The target is the translesion error-prone DNA polymerase V autoproteolytic subunit from Pseudomonadota.

Target sequence: MFGHFVPLPDAPRQYLPIDSTKVSAGFPSPAADYVDRSLDINEYLVRNPVSTFFFPVEGDSMEGAEIFDGDILVVDRSIKASHGHIVVAFVNGERLVKRLYHRAGKVALVAENSKYPPLVIHDGNELTVWGVVVGRFKRMV

Starting minibinder sequence: MKIKKYMLKFYEINEDGEPEKVTAMLFSAETEEEKNKKIKEAYENALKWAKFLVNELDVDLDKIEIKLELLN

Predicted complex (target, then binder):
């Protein structure tokens, strides 16, 4: 897939119920008696629509962050990247999704999978942080 | 036997004493033999990561925490 997708401009608000009772993964739980809150998924995930982009994930390098092949990342370009953020970045022309390590003057891009070595950014490397990952989603059906 | 899933989480302790995740490895095992082998491999990889953080990023060794978690 080339590039990325953008949220619809001025998407209508669609507030749908969100149950205050958590769903049990093991044993059945009682159904909530009523719904007292609502959620618009676009508003929840896309805080800054003009600076937010959707970016499909390929591969397994971020599984430790529970980002899996086939996920769609929600990436906000208006957020200043800082240590510990998951970022979409370009390094020597290659686009990567990694966790940003930035402490004590050291910069590295770290996979959430120990099979992939971290990429330490030295003088002479070109690093461009394109945007900060603020969410992800996957359609299951 | 049900497949067990594990996550080996690797943390650096910040100036406020709070753990900050650096990386993690997800793996699964179907048998006890496979579990033991993969756990041994996971800790060997964690040692390589600890050496990398100390040597390349000047991380203080006593600020590194490694935790193994069963997910299911």

Every structure and outcome here is a computed view of the interface, and none was measured in a lab.

Step 1 is A24G/M25I, with higher predicted affinity than the starting design. Binder position 24 keeps its backbone hydrogen bond to target Glu112 but gives up contacts with Gly64 and Asn113, while Ile25 rests against target Ser114 as methionine did. Elsewhere, binder Glu20 gains a hydrogen bond to target His83, and binder Leu57 leaves target Ala108. These mixed changes do not clearly explain the gain. Both mutations are carried forward.

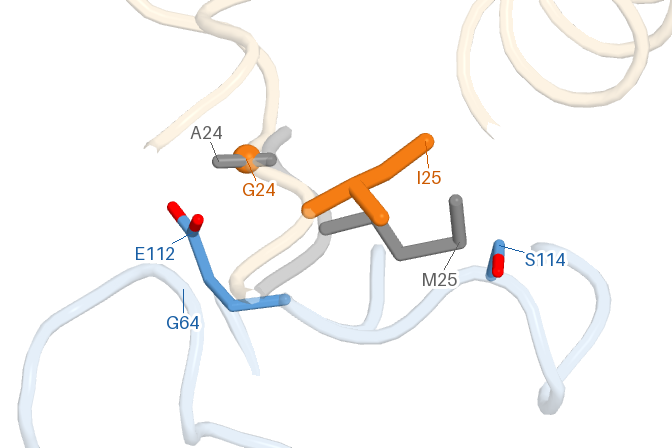
A24G/M25I with target Gly64, Glu112 and Ser114, showing old side chains in gray, new ones in orange and target residues in blue. Throughout, dashed lines are the polar contacts of just the one model drawn; only those that persist from model to model count as bonds in the text.

For step 2, K21N/G24K, predicted binding deteriorates sharply. Binder Lys21 had a salt bridge to target Glu112 and a hydrogen bond to the Gly64 backbone, and the variant has no reliable placement. Asparagine lacks the charge for that bridge, and lysine at 24 may crowd a close backbone approach.

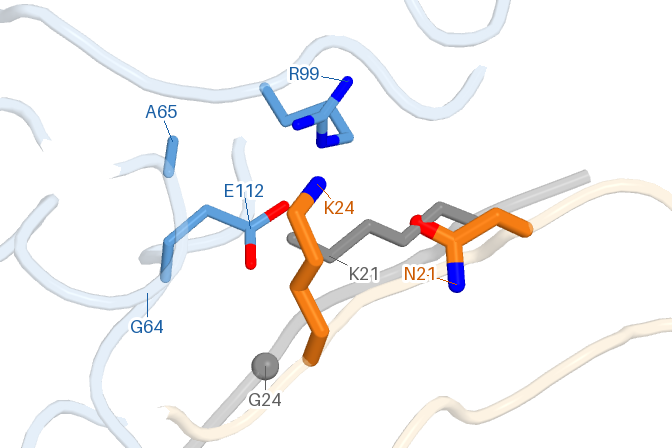
K21N/G24K with target Gly64, Ala65, Arg99 and Glu112.

In step 3, K21E/F52S is predicted to perform worse than the best design so far. Binder Glu21 forms a salt bridge with target Arg99 but sits near Glu112, trading one like-charge neighbour for another. Binder Ser52 loses the packing that phenylalanine made on target Pro118 and Val120, and binder Asn45 parts from target Ser114. Lost hydrophobic contact is a plausible cause, though neither mutation is tested alone.

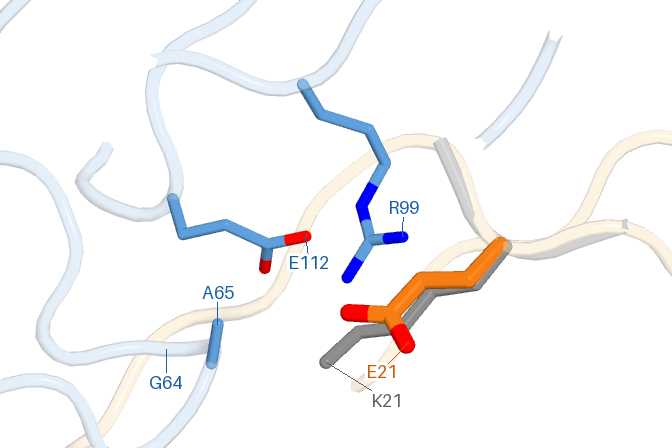
K21E with target Gly64, Ala65, Arg99 and Glu112.

Relative to the best design so far, E20D/V22A in step 4 is expected to bind far worse. Its position on the target is uncertain. Aspartate may be too short to reach target His83 and Arg103 as binder Glu20 did, and alanine shrinks a side chain that grazed target Arg99, Val110 and Glu112.

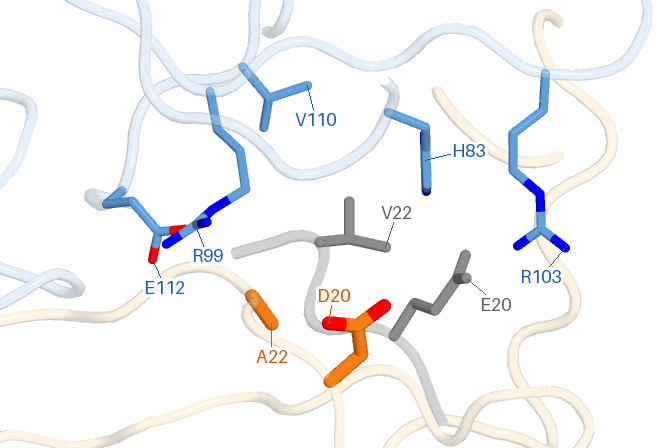
E20D/V22A with target His83, Arg99, Arg103, Val110 and Glu112.

Step 5, V22K/L26K, gives a much worse predicted binder. No dependable complex emerges. Binder Leu26 lay against target Glu63 and Phe68, and lysine probably suits that aromatic ring less well. Lysine at binder position 22 could also be repelled by target Arg99.

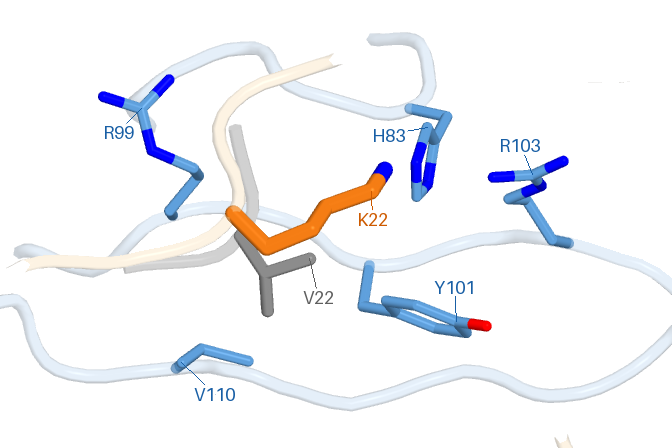
V22K laid onto the earlier design's pose, with target His83, Arg99, Tyr101, Arg103 and Val110.

Step 6 is E20D/T23R, and its modelled affinity is far lower than that of the best design so far. The variant cannot be placed with confidence. Binder Thr23 made a hydrogen bond to the target Ala111 backbone, a close fit that bulky arginine may not reproduce, and binder Glu20 is again shortened.

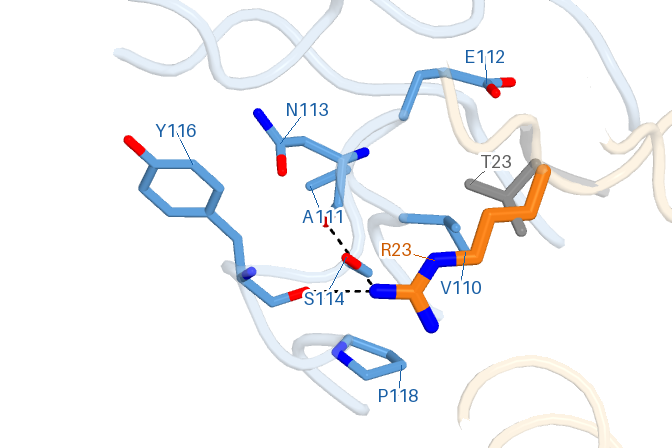
T23R with target Val110 through Ser114, Tyr116 and Pro118.

With E12I/E56Y in step 7, computed binding weakens greatly. Binder Glu12 packed against target Tyr101 and Arg103, with a hydrogen bond to the first and a salt bridge to the second. Isoleucine can make neither bond and only skims them. Binder position 56 just brushes target Lys106 before and after, so the loss of Glu12 is the likelier cause.

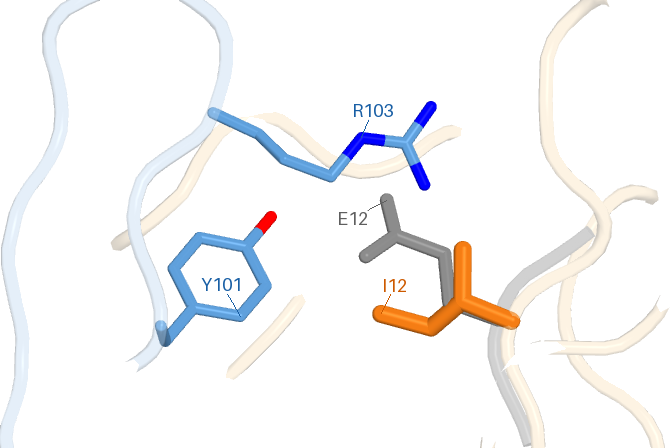
E12I with target Tyr101 and Arg103.

In step 8, W49I/L53M is predicted to outperform the best design so far. Binder Trp49 packed against target Val110, whereas Ile49 only grazes target Ser114, and position 53 has no stable target contact in either form. Packing on target Lys106 passes from binder Leu57 to Asp58. The contacts leave the gain unexplained, although a smaller residue may let the helix settle better. Both mutations are kept.

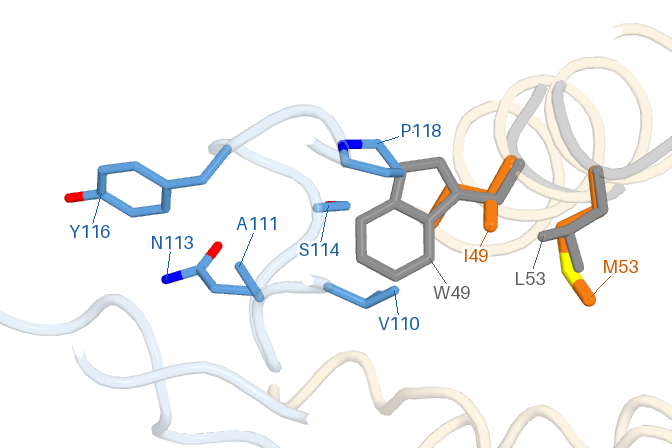
W49I/L53M with target Val110, Ser114, Pro118 and their neighbours.

Compared with that new best, F52V/L57E in step 9 is expected to bind much more weakly. Binder Val52 still meets target Pro118 but misses Val120. Binder Glu57 loses leucine's contact with target Tyr101, and binder Asp58 loses its salt bridge to target Lys106. New packing by binder Ile49 and Met53 apparently cannot make up for two larger hydrophobic side chains.

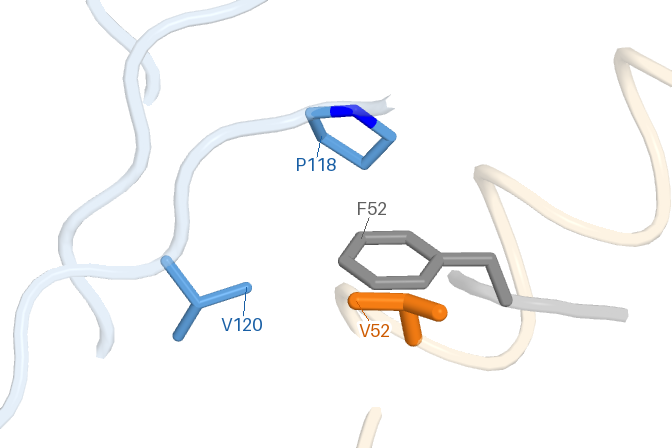
F52V with target Pro118 and Val120.

Step 10, T23K/L26H, yields a far poorer predicted binder. The complex is too uncertain to show new contacts. As in steps 5 and 6, the cost may come from replacing binder Leu26 with something more polar beside target Phe68, or binder Thr23 with a long cation beside target Ala111.

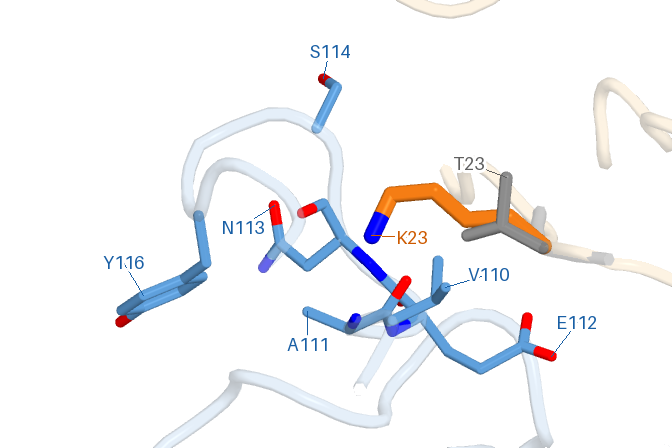
T23K laid onto the earlier design's pose, with target Val110 through Ser114 and Tyr116.

Step 11 is F10L/V22I, with higher computed affinity than the best design so far. Binder position 10 makes no lasting target contact, and Ile22 brushes target Arg99, Val110 and Glu112 just as valine did. Binder Met53 now packs against target Tyr101, while binder Asp58 stops packing against target Lys106. The benefit may be indirect, through the binder's own core. Both mutations are carried forward.

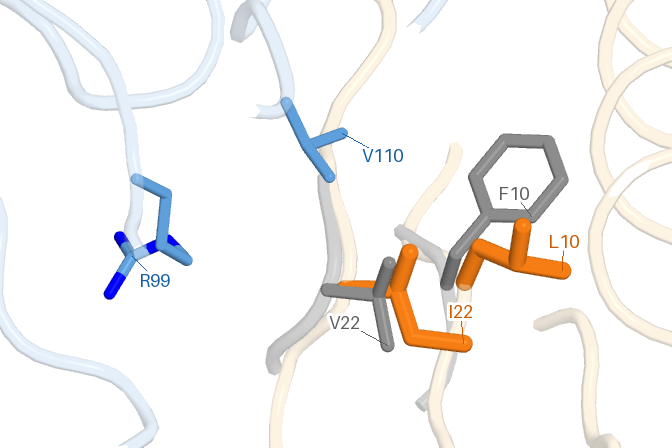
F10L/V22I with target Arg99 and Val110.

For M7N/N14Y in step 12, predicted binding falls steeply. Binder Met7 lay on target Gly64, which asparagine hardly reaches. Binder Tyr14 gains packing on target Arg103, but binder Glu12 and Glu20 both lose their salt bridges to that arginine. Added contacts with target Tyr101 and Asn113 seem not to repay these losses.

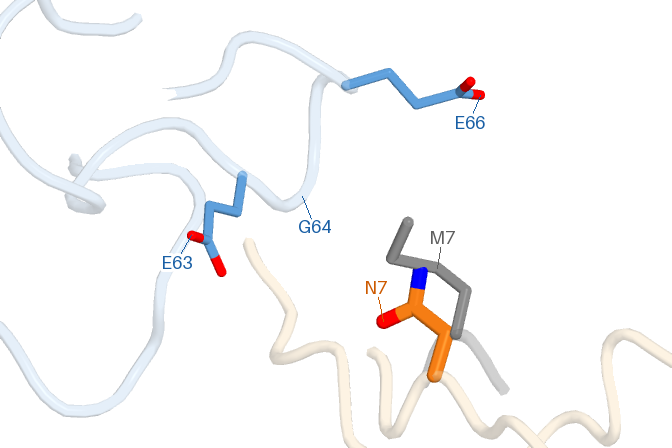
M7N with target Glu63, Gly64 and Glu66.

In step 13, M7S/E56F performs far worse in the prediction than the best design so far. Binder Ser7 loses target Gly64, and Phe56, like glutamate, only skims target Lys106 and Val120. Binder Gly24 switches its backbone bonding from target Glu112 to Asn113 and Ser114, and binder Ile25 and Asn45 lose contacts with Ser114. Together with step 12, this suggests that methionine's reach helps seat the binder's strands.

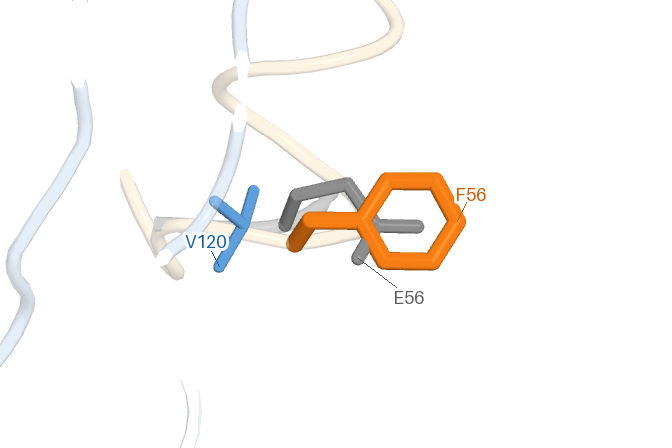
E56F with target Val120.

Against the best design so far, L57Y/D58K in step 14 is expected to bind far less well. Binder Leu57 by now packs against target Tyr101, Lys106, Ala108 and Val120. Tyrosine loses Val120 but adds packing and a hydrogen bond at target Val107. Binder Lys58 forfeits aspartate's salt bridge to target Lys106, so charge reversal is a likely cost, though tyrosine's bulk may contribute.

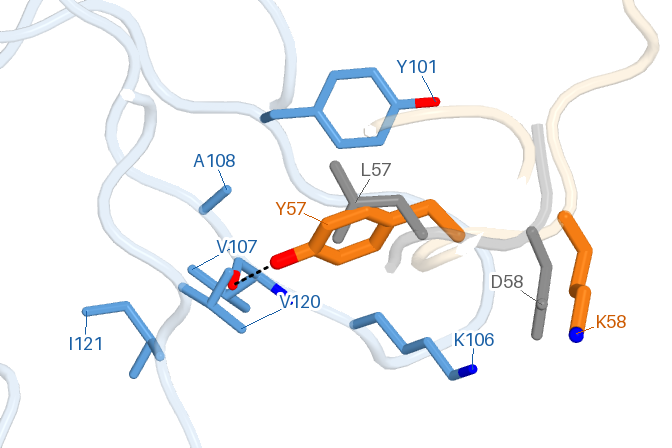
L57Y/D58K with target Tyr101, Lys106, Val107, Ala108, Val120 and Ile121.

Step 15, N45S/F52Y, leaves predicted binding about the same. Binder Tyr52 covers target Pro118 and Val120 as phenylalanine did, which suggests that either ring serves. Binder Ser45 loses asparagine's hydrogen bond and packing with target Ser114, a loss that is either minor or offset. The mutations are not kept.

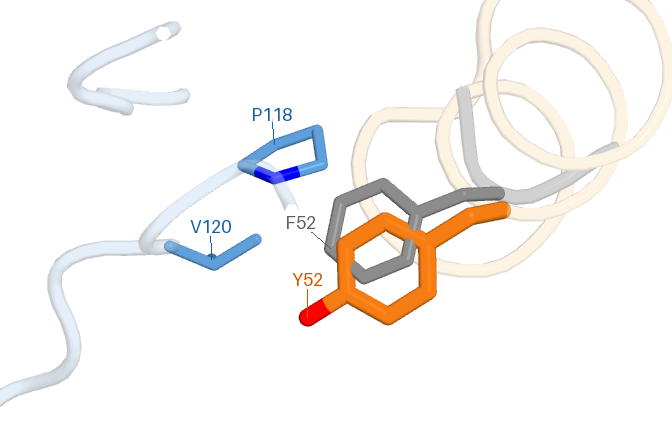
F52Y with target Pro118 and Val120.

Step 16 is E15K/L57R, with much lower modelled affinity than the best design so far. Binder Arg57 holds none of leucine's contacts, and binder Lys15 loses glutamate's light touch on target Arg103. Binder Asp58 loses its salt bridge, and binder Ile49 its packing on target Ser114. Both new positive charges are probably unwelcome near target Arg103 and Lys106.

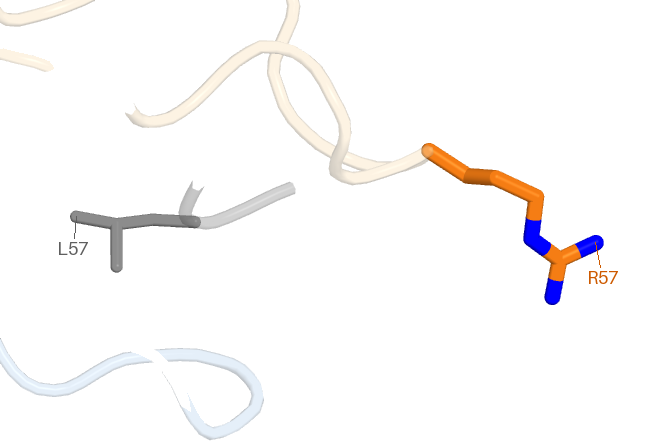
L57R with the old binder laid onto the new pose and no target residue close enough to draw.

The best design overall comes from step 11. It carries F10L/V22I/A24G/M25I/W49I/L53M and is predicted to bind far better than the start, with a confidently modelled interface.

Final sequence: MKIKKYMLKLYEINEDGEPEKITGILFSAETEEEKNKKIKEAYENALKIAKFMVNELDVDLDKIEIKLELLN

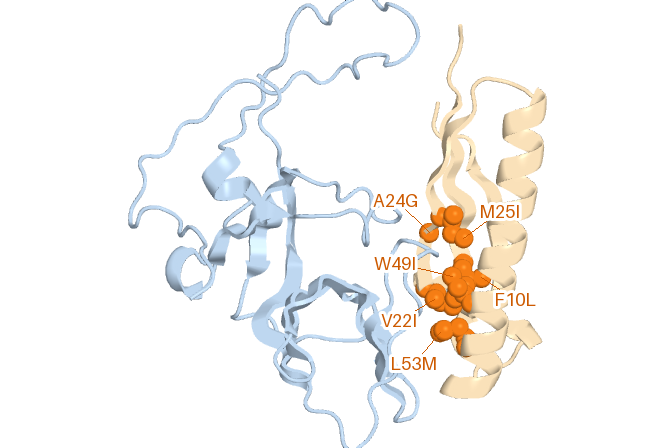
The whole final complex, with the target pale blue, the binder pale orange and side chains that differ from the start as orange spheres.

The predictions favor acidic binder residues facing the target's basic ones: Glu12 and Glu20 at target Arg103, and Asp58 at target Lys106. On the binder's helix, they favor an aromatic ring at 52 over target Pro118 and Val120, and leucine at 57 against target Tyr101, Lys106, Ala108 and Val120. On the binder's strands, they favor Met7 on target Gly64, Lys21 paired with target Glu112, compact Thr23 and Gly24 beside target Ala111 and Glu112, and Leu26 on target Phe68.

Because mutations come in pairs, each single preference is an inference. The predicted gains all come from exchanges among nonpolar residues, often where direct contact is light. The changes to avoid are shortening Met7 or Glu20, removing the binder's salt-bridging acids, putting long cations at 22 to 24, and placing charged or strongly polar side chains at 26 or 57.